Side-chain preferences of a minibinder against phosphoribosylglycinamide formyltransferase

The target was a bacterial phosphoribosylglycinamide formyltransferase.

Target sequence: MRIAIFASGNGSNFEAIAKAVEEKRLSVQIASVVYDKKDAYVQTRAKKYNIPAYYFNFSTYQSKESYEQAILEQLKRDKVDFIVLAGYMKFIGRVLLQAYPNKILNIHPSLLPQFPGKSGIADAFKAKVSQTGVSVHLVDEGIDTGPILKQMCVSIDKEDTLESLTEKIHRIEHHLYPLVIQEYSEKLFKQLTNKADDNLQ

Starting binder sequence: SELERKFRRLVDLYVEGKITAEEIKEALNFEEKKKFYYFVIRAYYEASRKMKSPAGKYRKKMLDKLLAYMEQLADEEGLFPNYQ

A model of the two together, with the target as the first chain:
Amino acid sequence: MRIAIFASGNGSNFEAIAKAVEEKRLSVQIASVVYDKKDAYVQTRAKKYNIPAYYFNFSTYQSKESYEQAILEQLKRDKVDFIVLAGYMKFIGRVLLQAYPNKILNIHPSLLPQFPGKSGIADAFKAKVSQTGVSVHLVDEGIDTGPILKQMCVSIDKEDTLESLTEKIHRIEHHLYPLVIQEYSEKLFKQLTNKADDNLQ
Amino acid sequence: SELERKFRRLVDLYVEGKITAEEIKEALNFEEKKKFYYFVIRAYYEASRKMKSPAGKYRKKMLDKLLAYMEQLADEEGLFPNYQ
């Protein structure tokens, strides 16, 4: 299975995924990285792992649809089977959703459906709840509303700061995301082979 | 809510060509811009489901452009800190 990883910034989840592939804990091929910020450090990380990285400057496109069409053409050239969002800060529009139905993964730093949106860590911290978590889900036409594939709880201790909570969450994300990508890749591979094996079942 | 009615009116005026995205930006404070960003995303997805008429297709096209503006605005003004 071939994946594209989308990122907007540091790319720490990209690096956790790339390391898992290098260490053979994850049996996908990372075909490319798509990023939308010129100075995103993820491009430097991609170069370290010899993974092509493609910058798409959102401001040079007339619409979200034309922006995503350009990305889609690159994904087709790379023969991408599914998309992995790893700190990608733009919402996925119709072009990519229609091209990759149920084939776009996202990781979100809360126990969805709690604290959806781009401020999930800060919102959980400000709410003074005793726990939050990390959710991996499929992307649909909502804000973090797609089917949840897996979650892990993260405690919020009285001594925690926003920074220490963020570090806890990042450690859990780096563990969880490679695991879920592997499980999802295996699920998709089985679906591809089921039509060839329908007569044997 | 009263805020959602304000947002719906701003989106409708934008789609009708009666105000610009910059005029919307100037009508909203920092916290309202954050909420409006999510409102536009929801409106975009809703319009994508209702593309059966020329008016519906036009609304979706305009919302696609407004969403593009709001995504760039979110970057420029730091509406959402990046927790990577």

All structures and binding effects described here were computed rather than measured.

Step 1. Mutating D to P at binder position 64 loosened the predicted grip on the target, so the starting design remained the current lead. The aspartate, in the binder's fourth helix, had hydrogen-bonded to target S63 and to the backbone of target K64 and E65. The variant could not be placed reliably, probably because proline cannot supply those bonds and tends to distort a helix.

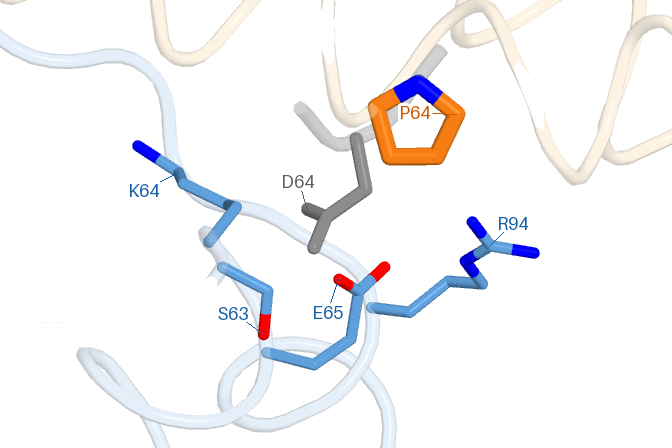
D to P at position 64 beside target S63, K64, E65 and R94, with the old side chain in gray, the new one in orange and target residues in blue. Here and below, any dashes link polar atoms that lie close in one sampled model; the description keeps to bonds found in a majority of the models.

Step 2. With M to Y at position 51, the binder was predicted to stick about as tightly as before, and the mutation was set aside. This loop methionine had only grazed target R94, and tyrosine found no lasting partner, so there was apparently little to lose or gain.

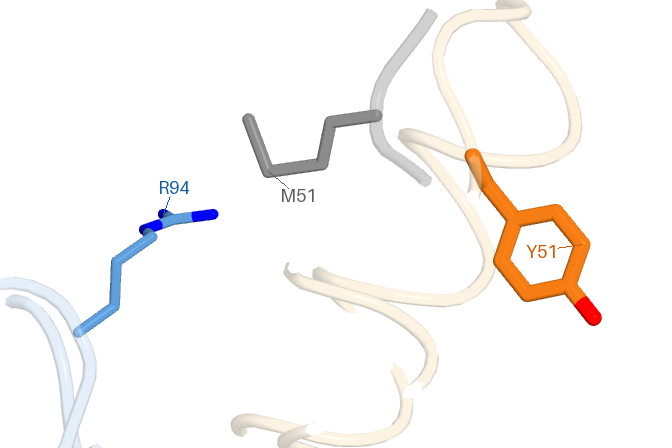
M to Y at position 51, shown with target R94.

Step 3. With Y to T at position 83 in place, the binder roughly matched the current lead in modelled affinity, and tyrosine was retained. In the binder's C-terminal tail, the ring had rested against target I121 and L162. Threonine gave up that hydrophobic packing, but its backbone hydrogen-bonded to target H170, which may have offset the loss.

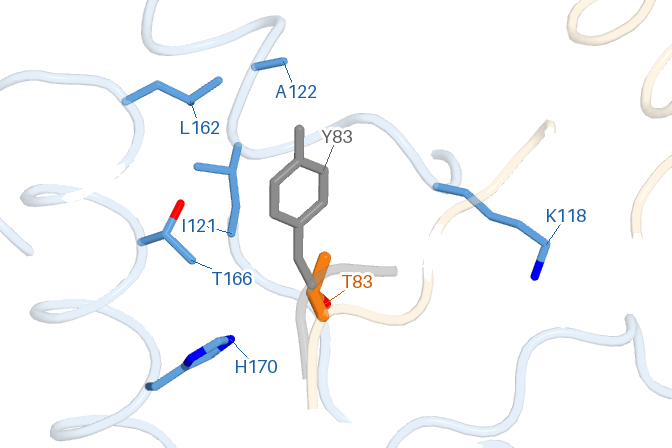
Y to T at position 83, with target residues including I121, L162 and H170.

Step 4. The computed verdict on E to D at position 71 was an impaired binder, which was dropped. From the fourth helix, glutamate had formed a salt bridge with target K64, hydrogen-bonded to the backbone of target F91 and lain against target F58 and K90. No dependable binding mode emerged with aspartate. It keeps the charge but is one methylene shorter, suggesting that reach mattered here.

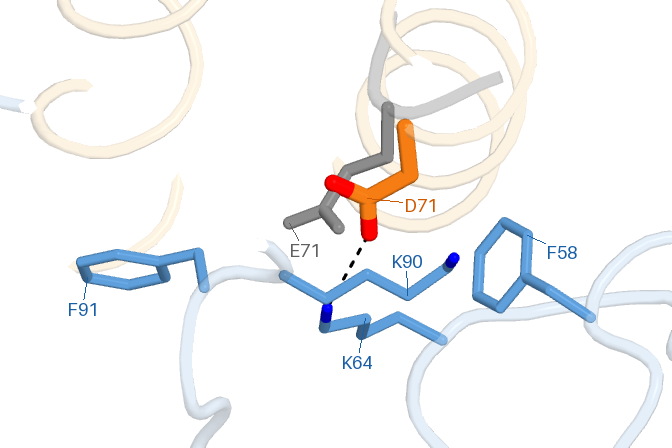
E to D at position 71 among target F58, K64, K90 and F91.

Step 5. After Y to E at position 38, affinity was expected to stay about level, and the current lead stood. This tyrosine in the third helix had contacted target G117 and I143 and hydrogen-bonded to the backbone of target K118. Glutamate kept only the contact with I143. Elsewhere, binder Y44 lost its bond to the backbone of target R94, while binder Y83 gained packing against target M89. The contacts did not clearly explain why the losses were tolerated.

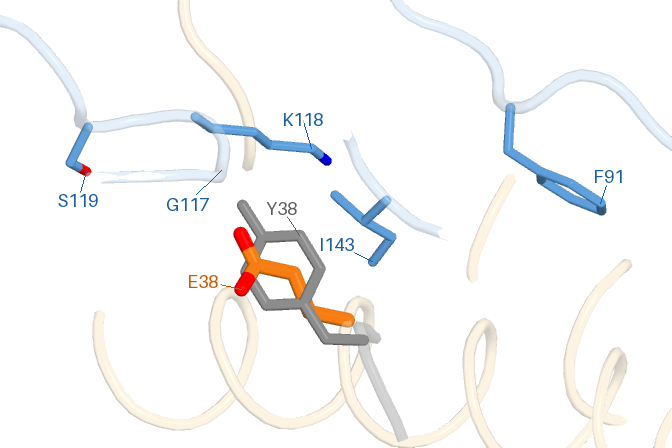
Y to E at position 38, near target G117, K118 and I143.

Step 6. The modelled grip weakened with Y to L at position 38, and tyrosine again stayed. Leucine cannot reproduce the hydrogen bond to the backbone of target K118, but glutamate had lost that bond without evident cost. Perhaps a branched, wholly nonpolar side chain suited the site poorly, although the variant's placement was too uncertain to show this.

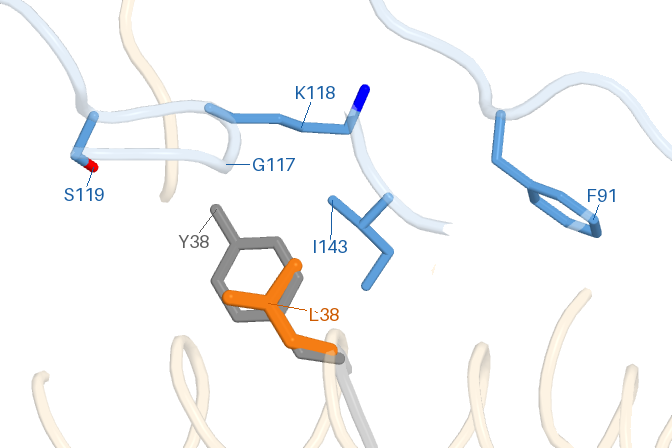
Y to L at position 38, near target F91, G117, K118 and I143.

Step 7. Put simply, E to Q at position 71 was predicted to make the binder stick less tightly, and it was not kept. Glutamine has the length of glutamate but lacks the charge for a salt bridge with target K64, and the variant yielded no trustworthy model of the complex. Taken with the aspartate result, this implied that the position needed charge and reach together.

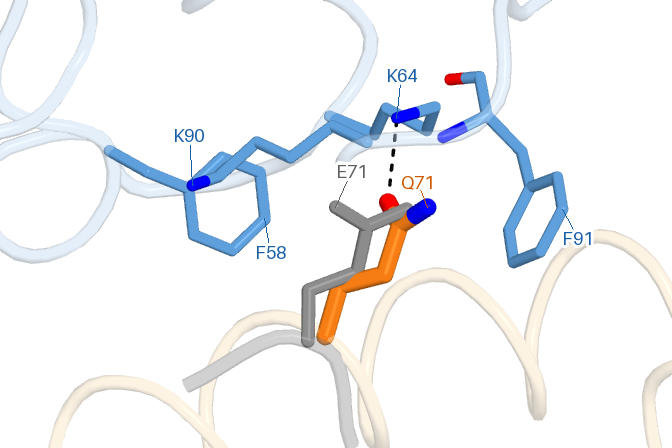
E to Q at position 71 among target F58, K64, K90 and F91.

Step 8. Carrying Q to D at position 84, the binder far outperformed the current lead in predicted binding and replaced it. The terminal glutamine had simply leaned on target G9 and N10. Aspartate made backbone-to-backbone hydrogen bonds with target N10 and G11, bonded to both backbone and side chains of target S12 and N13, and packed against target S12 and H170. Here a glycine-rich target loop runs into the start of a helix, an arrangement whose free backbone NH groups commonly hold anions. A compact carboxylate plausibly satisfied that site.

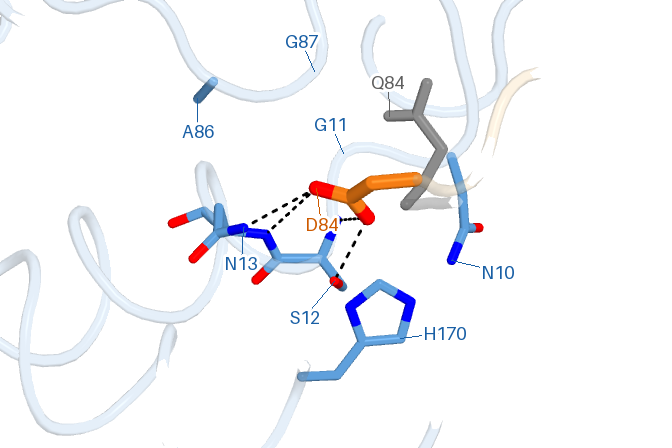
Q to D at position 84, with target N10, G11, S12, N13 and H170.

Step 9. For K to S at position 65, the predicted verdict was an improved binder, and the mutation joined D84 in the current lead. The lysine, in the fourth helix, had only brushed target Q62, and serine made no persistent contact. The salt bridge from binder K60 to target E65 and the hydrogen bond from binder D64 to target S63 both disappeared, so the contacts did not account for the gain.

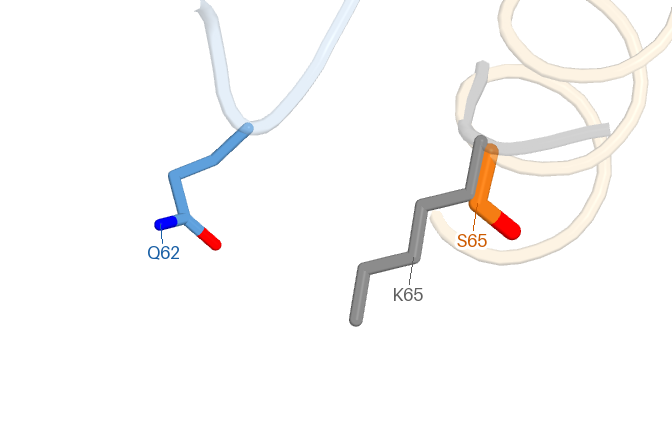
K to S at position 65, shown with target Q62.

Step 10. On mutation of D to K at position 84, affinity was expected to fall steeply, and aspartate was retained. In the current lead it had hydrogen-bonded to target N10 and S12, whereas the lysine variant found no convincing position on the target. A long, positive side chain was probably a poor match for a site rich in hydrogen-bond donors.

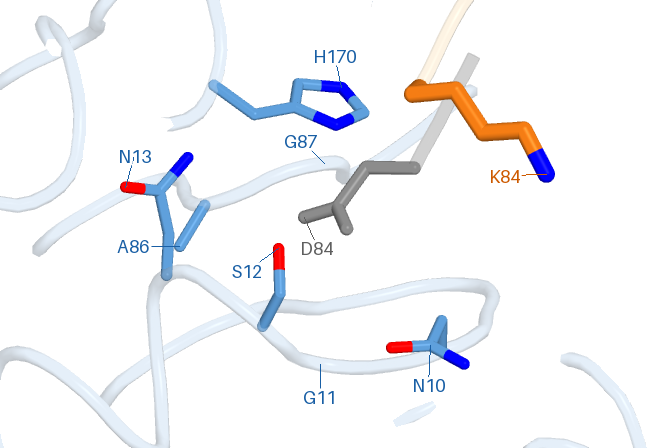
D to K at position 84, with target N10, G11, S12, N13 and H170.

Step 11. The Y to H variant at position 83 had a looser computed grip and was discarded. Like tyrosine, histidine lay against target I121 and bonded through its backbone to target H170. The visible losses were distant, between binder D64 and target E65, and the local contacts left the decline unexplained.

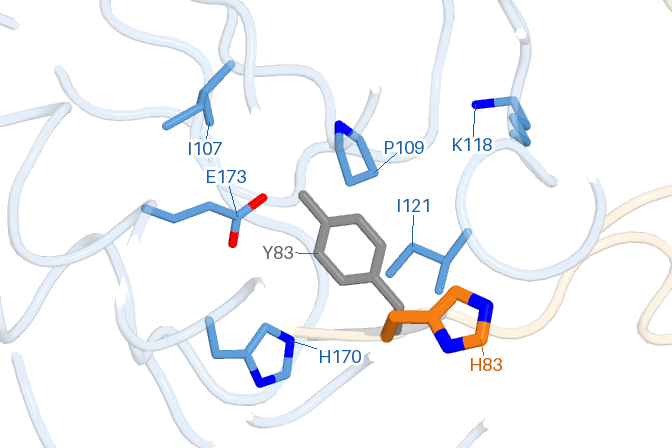
Y to H at position 83, with target residues including I121, H170 and E173.

Step 12. Changing Y to F at position 83 left the binder sticking much as before in the predictions, so the current lead was unchanged. Phenylalanine preserved the packing against target I121 and the backbone bond to target H170, and also reached target T166. The tyrosine hydroxyl therefore seemed dispensable.

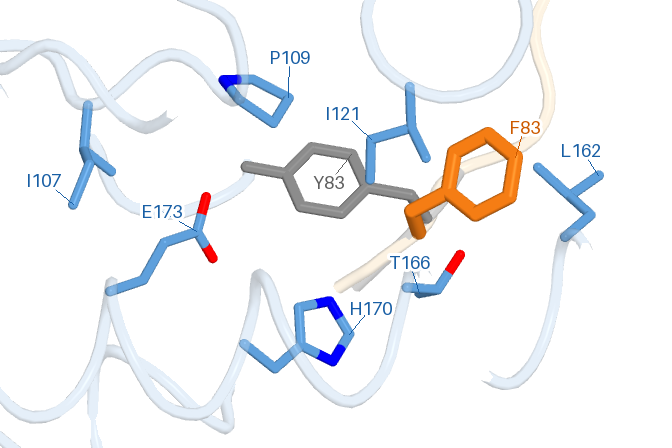
Y to F at position 83, with target residues including I121, T166 and H170.

Step 13. With Y to L at position 45, the binder fell far short of the current lead in modelled affinity and was rejected. From the third helix, tyrosine had hydrogen-bonded to the backbone of target I92 and packed against target E141 and G142. Leucine merely skimmed target F91 and I143, while binder Y37 and Y38 lost contact with target F91, and binder Y44 with target G93. The long ring and its hydroxyl thus appeared to help seat this whole face of the helix.

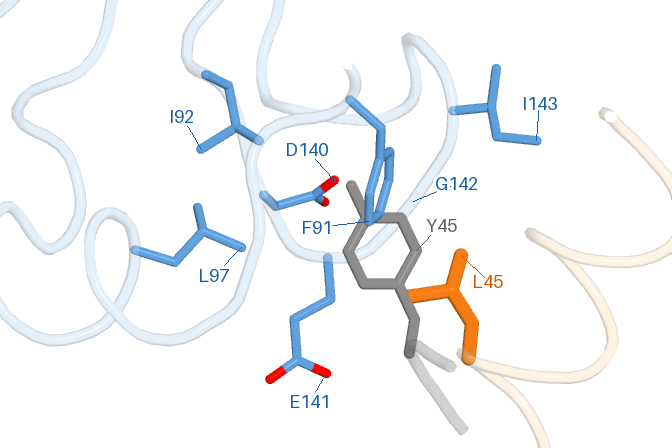
Y to L at position 45, beside target F91, I92, E141, G142 and I143.

Step 14. The mutation K to F at position 60 gave what was computed to be a greatly improved binder, which became the current lead. Lysine, in the fourth helix, had by now only a glancing contact with target R94, whereas phenylalanine packed against it. Binder M51 also settled against that arginine, and binder S48 gained hydrogen bonds to target R94 and E141. Replacing a like charge with an aromatic face, a good partner for arginine, probably let this edge of the interface close up.

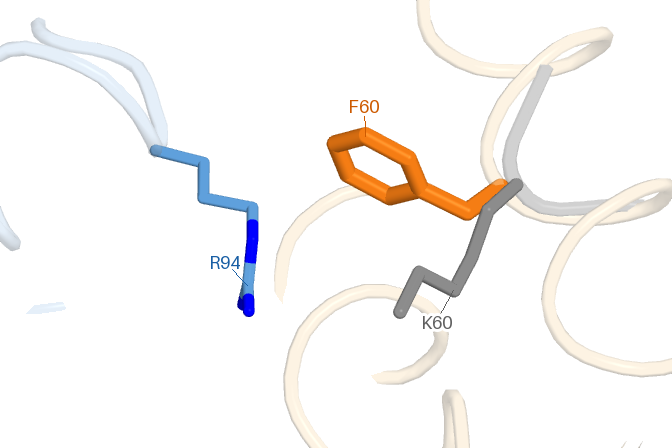
K to F at position 60, shown with target R94.

Step 15. Following D to N at position 84, affinity was predicted to decrease, and aspartate stayed. Its hydrogen bonds along target N10 to N13 gave way to faint contacts, and neighbouring binder Y83 lost its packing against target I121. Because asparagine is almost the same size but neutral, the negative charge seemed to be what secured the tail.

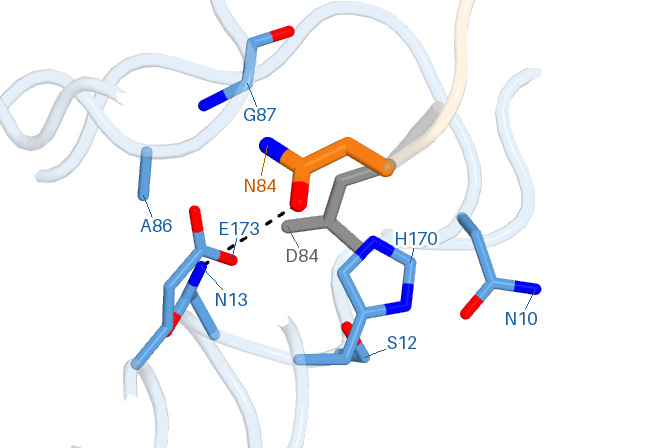
D to N at position 84, with target residues including N10, S12, N13 and H170.

Step 16. The predicted grip slackened sharply with E to H at position 71, which was not carried forward. No reliable arrangement of the complex was obtained. Histidine is bulkier and carries no negative charge, so it presumably could not replace glutamate in pairing with target K64 while bonding to the backbone of target F91.

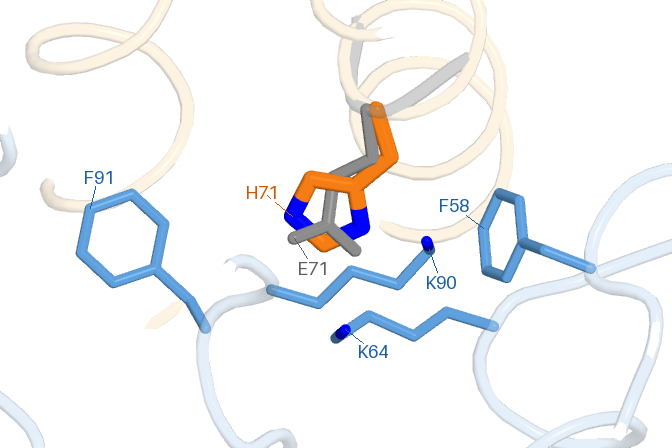
E to H at position 71, with the variant laid onto the earlier design's pose among target F58, K64, K90 and F91.

Step 17. Mutating Y to K at position 45 was predicted to make the binder stick far less tightly, and the current lead was kept. Lysine lay against target F91 and E141, but formed no salt bridge with the latter and lost the bond to the backbone of target I92. As with leucine, binder Y37 and Y38 came away from target F91. Apparently neither an aliphatic nor a cationic side chain could stand in for the phenol ring.

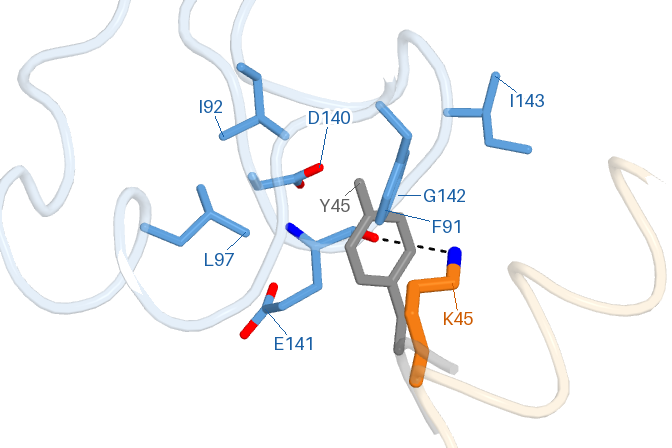
Y to K at position 45, beside target F91, I92, E141, G142 and I143.

The best design overall came from step 14 and was predicted to bind far better than the starting design. It combined Q to D at position 84, K to S at position 65 and K to F at position 60.

Final binder sequence: SELERKFRRLVDLYVEGKITAEEIKEALNFEEKKKFYYFVIRAYYEASRKMKSPAGKYRFKMLDSLLAYMEQLADEEGLFPNYD

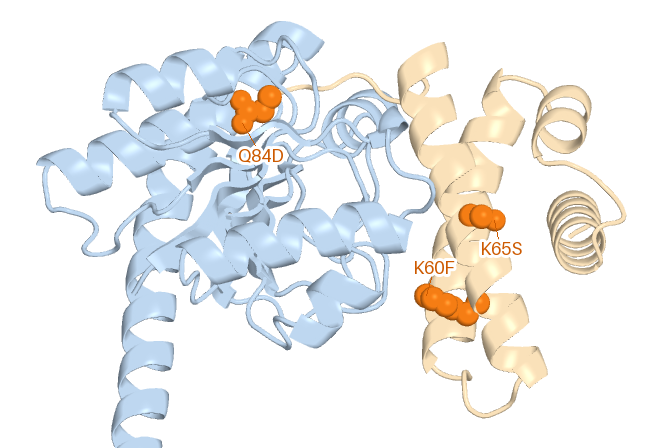
The whole final complex, with the target in pale blue, the binder in pale orange and the side chains that differ from the start as orange spheres.

The predictions favored an interface carried by binder positions 45, 60, 71 and 84. Position 84 called for a short, negative side chain against target N10 to N13, and position 71 for the charge and length of glutamate beside target K64 and F91. Tyrosine was preferred at position 45, where it reached the backbone of target I92, and phenylalanine was preferred to lysine at position 60, facing target R94. In the final model, binder Y37, Y38 and I41 also covered target F91, while salt bridges joined binder R49 to target E141 and binder D75 to target K37 and K90. Serine was favored over lysine at position 65, for no reason evident in the contacts.

The predictions weighed against neutralizing or reversing the charge at binder position 84, shortening or neutralizing the side chain at 71, placing leucine or lysine at 45, and putting proline into the helix at 64. Tolerance elsewhere was selective: position 51 accepted tyrosine, position 38 accepted glutamate but not leucine, and position 83 accepted threonine or phenylalanine, in the designs where each was tried, but not histidine.